User: How can a small helical protein grip a surface of exposed leucines and valines, edged with polar groups, while staying folded and soluble? The target is polyhydroxyalkanoic acid synthase from Hyphomicrobium, possibly just one domain of it.

Target sequence: MAAPLIVSIPHTLSREEAVRRLREGMHNLPQSNLVAVDPQPWSGDRMAFTVRALGQSVPGSLEVLDQAVRIEVMLPGLLQKLWEPLKTVLLGRTKALLEKK

Starting minibinder: SYIEDLRFIKSDLETILDVLENGDESERREDVRDARGMLRAMRRYLRRNAGAAREAEREGGGSEESASSLLKKIRSLFDRVDDKIEEILAAAS

The two are predicted to dock like this:
Amino acid sequence: MAAPLIVSIPHTLSREEAVRRLREGMHNLPQSNLVAVDPQPWSGDRMAFTVRALGQSVPGSLEVLDQAVRIEVMLPGLLQKLWEPLKTVLLGRTKALLEKK
Amino acid sequence: SYIEDLRFIKSDLETILDVLENGDESERREDVRDARGMLRAMRRYLRRNAGAAREAEREGGGSEESASSLLKKIRSLFDRVDDKIEEILAAAS
Repeated sequence: MAAPLIVSIPHTLSREEAVRRLREGMHNLPQSNLVAVDPQPWSGDRMAFTVRALGQSVPGSLEVLDQAVRIEVMLPGLLQKLWEPLKTVLLGRTKALLEKK
Repeated sequence: SYIEDLRFIKSDLETILDVLENGDESERREDVRDARGMLRAMRRYLRRNAGAAREAEREGGGSEESASSLLKKIRSLFDRVDDKIEEILAAAS
């Protein structure tokens, strides 16, 4: 049974700048057979996406708020038990995109 | 990086093996199906990125666990997972 995983990543940018960085970061994601991200067009400050990982399709959504980015993914069965390493990588990469240079 | 991907694969294989060995019997058929797909995807990745293994060895593998060491552990884990899947399928026939 699929269950939602929700994470909130704080940021100190304007909402508009956070959206710009995430939009740009999605274009720069490495493509591989191990993990691929298929983003849908942005609808305002929200974007639906699908992550294809380890032969599985994981639907999710991303919302940019004034002080945080909220990410929700629906993890099926076995992936729920594998999520912690993926979560660490995603959080790190997202935080890097949102940090001021 | 390729090294981080290998650590990810190794960690995921360890978790998959644990699930197949200790998981709920009611989920066993789905877990086997998911595991087989995941192993296929992992093998495909490793095949397509064999050149990156050589580069990773050259740049940084000597001071920490090398790509060669991780790949050896990964191959062993593949065998163990395959063995467990075969055992589960044989018991179900």

Advisor: Burying greasy side chains releases water, but the shapes must match, and buried polar groups need partners. All structures and outcomes here are computed, not measured. Each candidate mutates the incumbent, the best binder so far, and is compared with it.

User: What does Phe8Ile + Met38Gln do, in the binder's first and second helices?

Advisor: The starting binder has no reliable docking position, so neither old residue has known contacts. The candidate underperforms in silico. Its placement is also uncertain, leaving the loss unexplained.

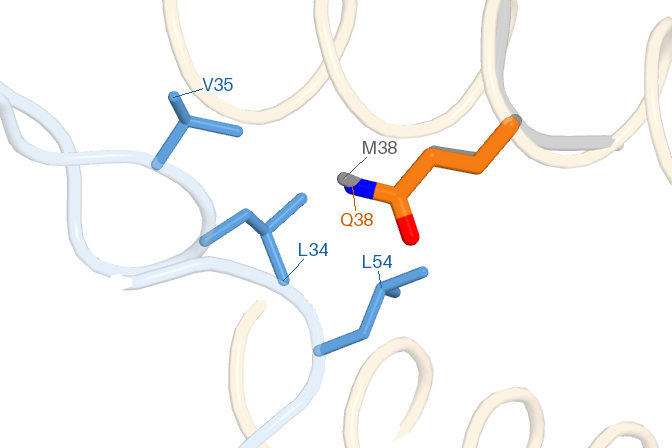
Met38Gln near target Leu34, Val35 and Leu54, with the old binder overlaid on the new pose; old side chains are gray, new ones orange and target residues blue. These views use one predicted model apiece and draw its polar contacts as dashes; the text counts only contacts that most of the models share.

User: And Asp34Asn, in the second helix?

Advisor: The aspartate has no established partner. Predicted affinity is lower with the neutral amide, and no dependable pose shows why.

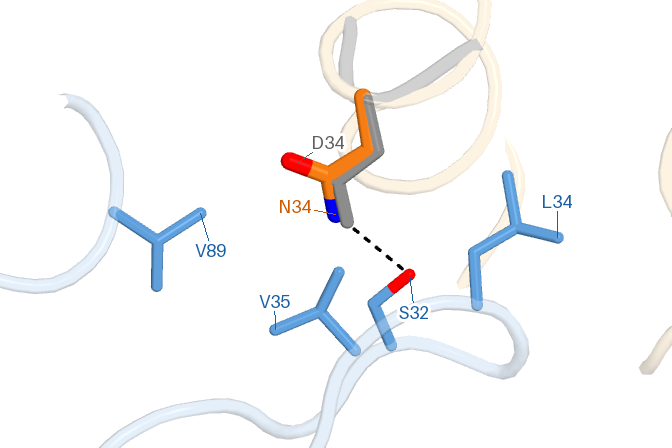
Asp34Asn near target Ser32, Leu34, Val35 and Val89, with the old binder overlaid.

User: What about Ile16Arg, in the first helix?

Advisor: What Ile16 touches is unknown at this point. The mutation is predicted to be damaging. Docking stays unresolved, though a charge may be unwelcome at this hydrophobic position.

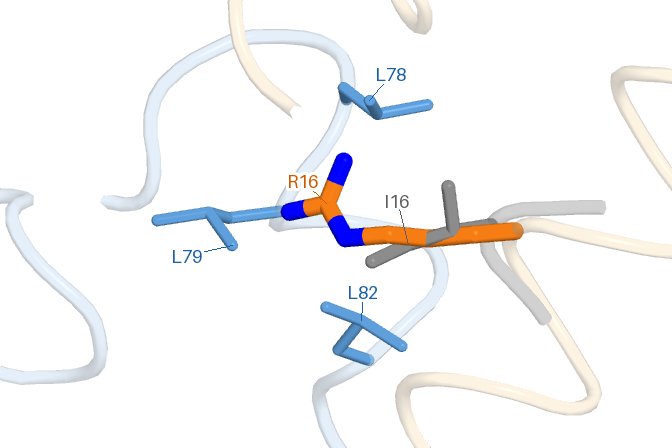
Ile16Arg near target Leu78, Leu79 and Leu82.

User: How does Asp34Glu + Arg44Ala fare?

Advisor: Both sit in the second helix, without assignable contacts. Predicted binding is essentially unchanged. Lengthening the acid and trimming the arginine leaves the pose unsettled, and the starting binder stays.

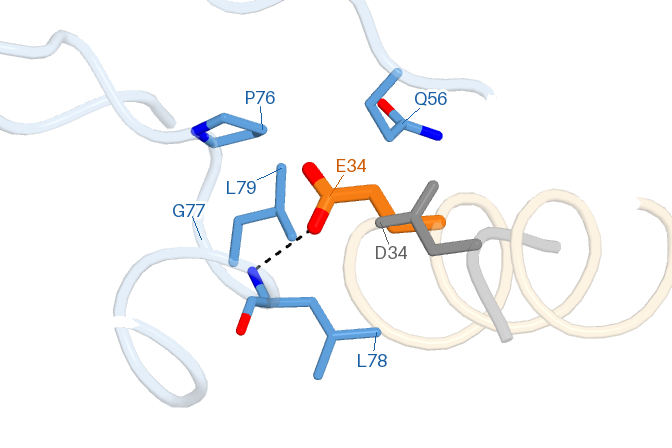
Asp34Glu near target Gln56, Gly77, Leu78 and Leu79.

User: Suppose it is Asp31Pro + Arg44Glu?

Advisor: Neither second-helix residue has a defined partner. This candidate is predicted to bind more weakly, again without a trustworthy placement. Proline could disturb the helix, but its effect cannot be separated from the charge reversal.

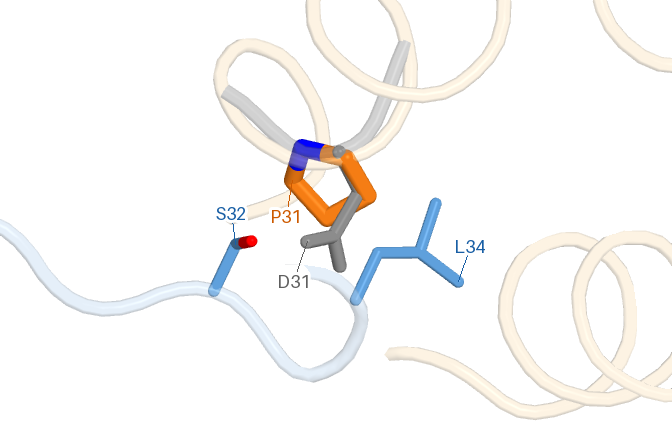
Asp31Pro near target Ser32 and Leu34, with the old binder overlaid.

User: What of Ala35Met + Arg48Met?

Advisor: These second-helix positions also lack known contacts. Predicted binding is reduced. The added hydrophobic surface yields no clear pose, so the cause is open.

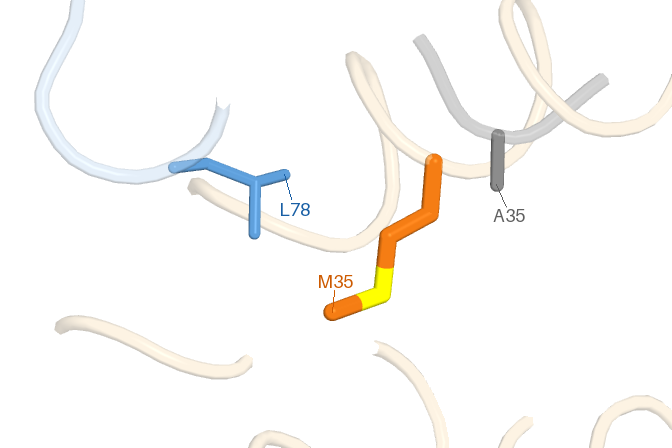
Ala35Met near target Leu78.

User: Back in the first helix, Phe8Trp + Ile16Asp?

Advisor: The old residues cannot be placed against the target. The pair underperforms in silico and remains ambiguously docked. Position 16 again receives a charge, though the larger ring could also be responsible.

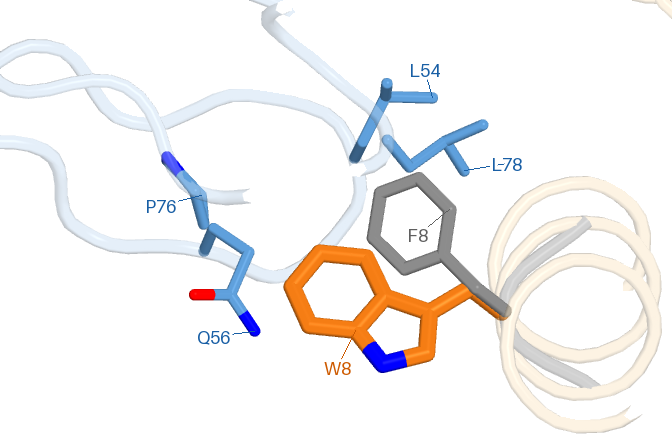
Phe8Trp near target Leu54, Gln56, Pro76 and Leu78, with the old binder overlaid.

User: How about Asp34Val + Ala35Lys?

Advisor: These second-helix neighbors have no identified partners. Predicted affinity is lower after one loses its negative charge and the other turns positive. The orientation is too uncertain to explain it.

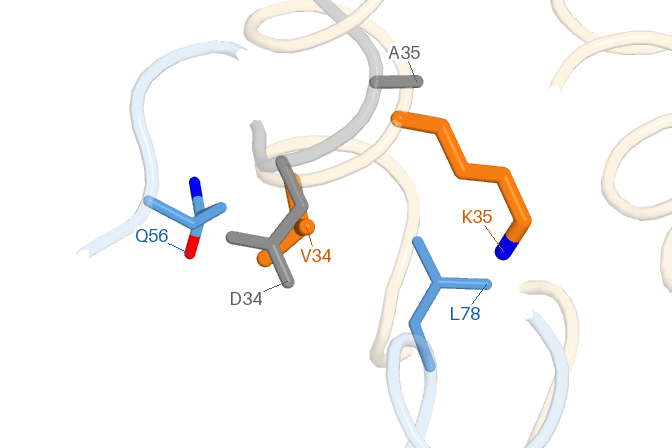
Asp34Val + Ala35Lys near target Gln56 and Leu78.

User: And Ser11Met + Asp31Met?

Advisor: These polar residues, in the first and second helices respectively, have undetermined contacts. The methionines are predicted to be tolerated, but bring neither a gain nor a settled pose. The starting binder remains the incumbent.

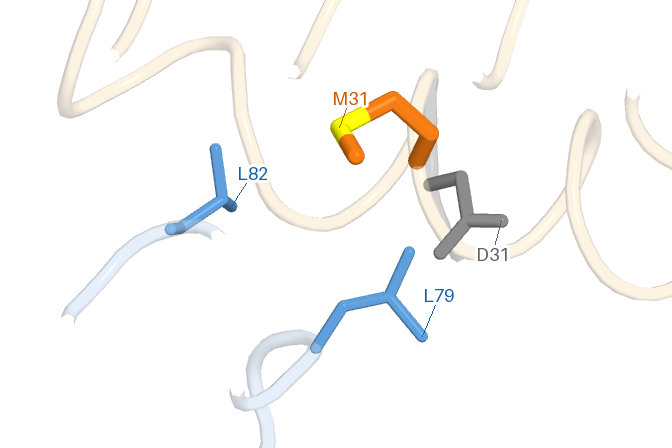
Asp31Met near target Leu79 and Leu82, with the old binder overlaid.

User: What happens with Asp12Leu?

Advisor: Asp12, in the first helix, has no known partner either. The candidate outperforms in silico and becomes the incumbent. A credible pose emerges, with the new leucine nestled against target Leu54, Leu82 and Pro85. A carboxylate there would probably shed water without compensation, whereas leucine suits the nonpolar surroundings.

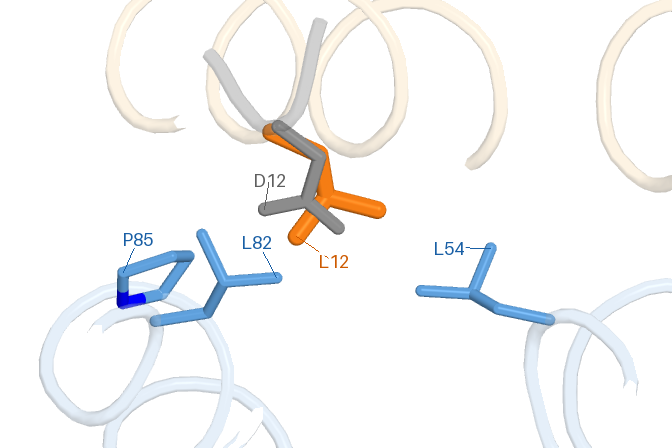
Asp12Leu with target Leu54, Leu82 and Pro85.

User: On that background, what about Thr15Asp + Met38Gln?

Advisor: Binder Thr15, in the first helix, rests on target Leu82, while Met38 lies against target Leu54, Leu78, Leu79 and Leu82. Predicted binding is about unchanged, so the incumbent stays. Asp15 only grazes target Leu82 and Pro85. Gln38 keeps Leu54 and Leu78 and hydrogen-bonds to target Gln56, which may offset the lost packing.

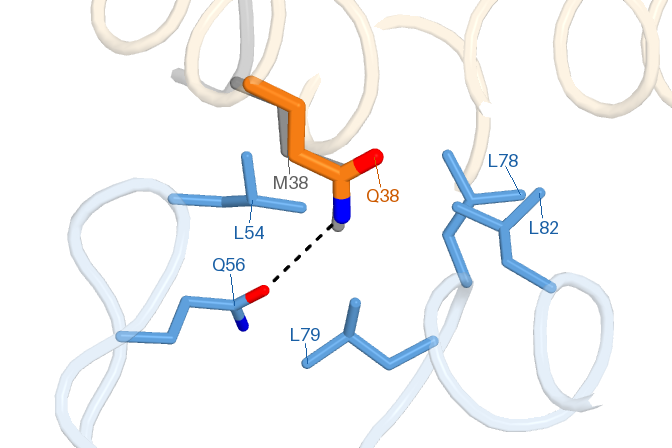
Met38Gln with target Leu54, Gln56, Leu78, Leu79 and Leu82.

User: And Gly37Arg + Met38Phe?

Advisor: Binder Gly37 just brushes target Leu54, and Met38 occupies the same leucine cluster as before. The pair is predicted to bind more tightly and is carried forward. Phe38 retains the methionine's partners and adds target Gln56, while Arg37 only skims Leu54 and Gln56. The ring may fill the cluster better, and replacing glycine may steady the second helix, but neither effect is isolated.

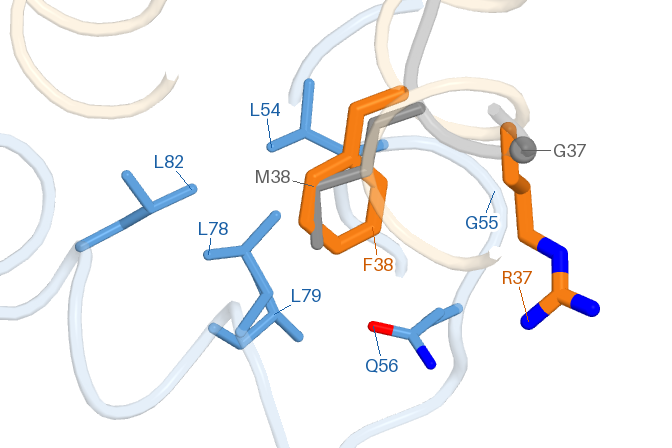
Gly37Arg + Met38Phe with target Leu54, Gln56, Leu78, Leu79 and Leu82.

User: What does Ala41Val do, one turn along that helix?

Advisor: The alanine sits against target Leu54. Predicted affinity is higher, and the mutation joins the incumbent. Valine meets the same leucine, so the likely benefit is a snugger fit from its extra methyl groups.

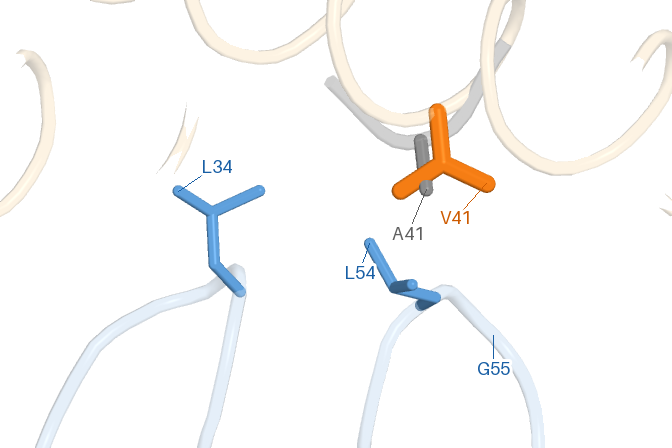
Ala41Val with target Leu34, Leu54 and Gly55.

User: How does Phe8Leu + Glu57Ile compare?

Advisor: Binder Phe8 spans target Leu34, Val35, Pro85, Leu86 and Val89, while Glu57, in the second helix, makes no lasting contact. The combination is predicted to be advantageous, and both mutations are kept. Leu8 holds only Pro85 and Val89, but binder Leu12 now reaches target Leu86. The smaller side chain may let the helix settle closer. Ile57 stays off the interface, though an indirect contribution is possible.

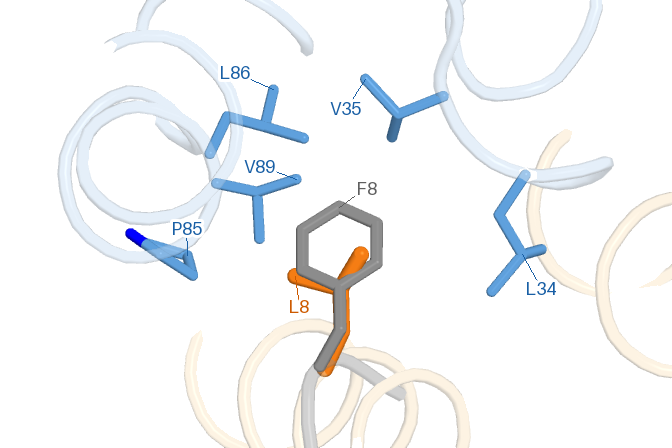
Phe8Leu with target Leu34, Val35, Pro85, Leu86 and Val89.

User: What about Glu59Ala?

Advisor: This second-helix glutamate does not steadily touch the target. Predicted binding is unchanged, and the mutation is not adopted. Alanine makes no contact either, which probably explains the indifference.

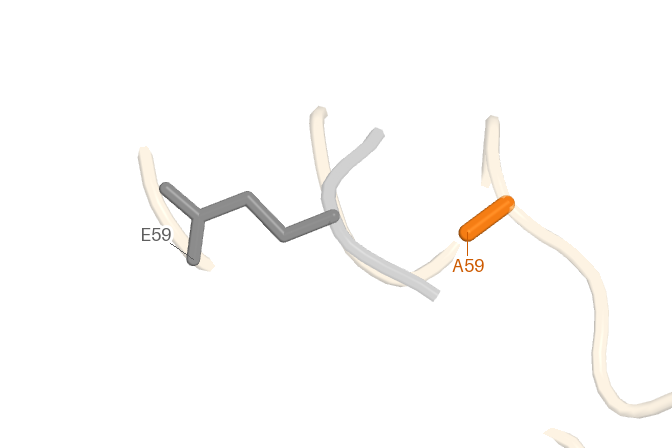
Glu59Ala with the old binder overlaid and no target residue close enough to draw.

User: And Leu8Trp + Tyr45Ile?

Advisor: Binder Leu8 leans on target Pro85 and Val89, and Tyr45, in the second helix, on target Asn33 and Leu34. The candidate is predicted to bind far more weakly and is dropped. Trp8 contacts target Leu34, Val35 and Val89 but loses Pro85, while Ile45 keeps the tyrosine's partners. Tryptophan may hold the helix away from the target, though losing the ring at 45 could also matter.

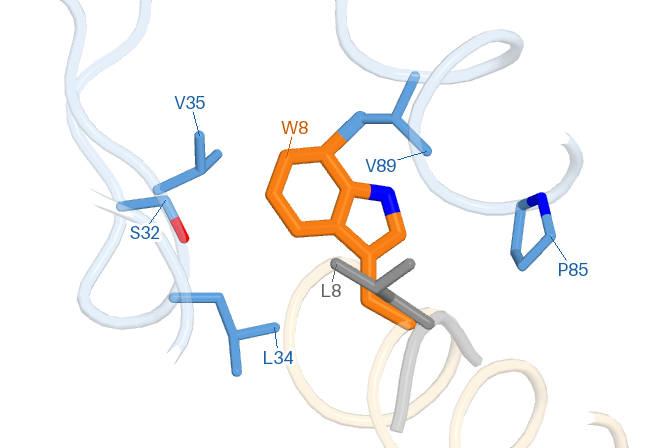
Leu8Trp with target Ser32, Leu34, Val35, Pro85 and Val89.

User: What comes of Tyr45Phe + Asp79Glu?

Advisor: Binder Tyr45 lies along target Asn33 and Leu34, and Asp79, in the third helix, has no persistent target contact. The pair is predicted to be tolerated, without displacing the incumbent. Phe45 keeps the same partners and Glu79 gains none, suggesting that the tyrosine's hydroxyl is dispensable.

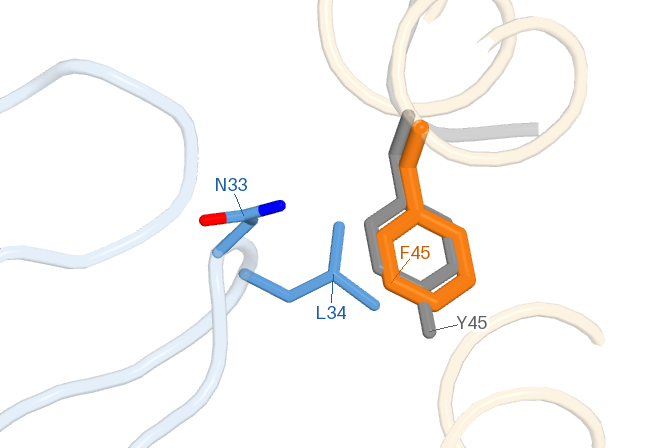
Tyr45Phe with target Asn33 and Leu34.

User: Which design is best overall?

Advisor: The incumbent carrying Phe8Leu + Asp12Leu + Gly37Arg + Met38Phe + Ala41Val + Glu57Ile. It far outperforms the start in silico, with a confidently modelled interface.

Its sequence: SYIEDLRLIKSLLETILDVLENGDESERREDVRDARRFLRVMRRYLRRNAGAAREAIREGGGSEESASSLLKKIRSLFDRVDDKIEEILAAAS

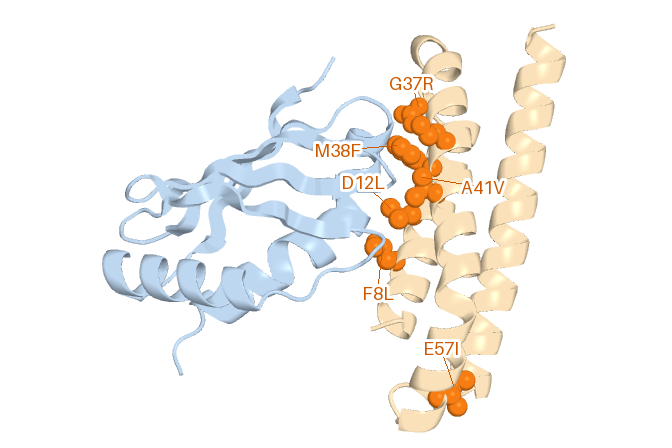
The final complex, with the target pale blue, the binder pale orange and side chains that differ from the start as orange spheres.

User: So what does this target want from a binder?

Advisor: The predictions favor a close-fitting hydrophobic face built from two helices. On the binder's first helix, Leu12 anchors against target Leu54, Leu82, Pro85 and Leu86, and a modest aliphatic residue, Leu8, covers Pro85 and Val89. Binder Ile9 meets target Leu34, Thr15 and Ile16 meet Leu82, and Val19 meets Leu78 and Lys81.

On the second helix, the favored arrangement has Phe38 in the target's leucine cluster, Val41 and Met42 against target Leu54, and an aromatic ring at 45 beside target Asn33 and Leu34. Only Leu12 and Val41 show predicted gains as single mutations.

Polar contacts line the rim. Binder Glu27 and Asp31 form salt bridges with target Lys81, Asp5 hydrogen-bonds to target Ser32, and Asp34 to the backbone of target Leu78.

The predictions argue against aspartate at binder position 12 and, more tentatively, against a charge at 16, losing the acid at 34, or tryptophan at 8. Those weaker warnings rest on uncertain poses or paired mutations.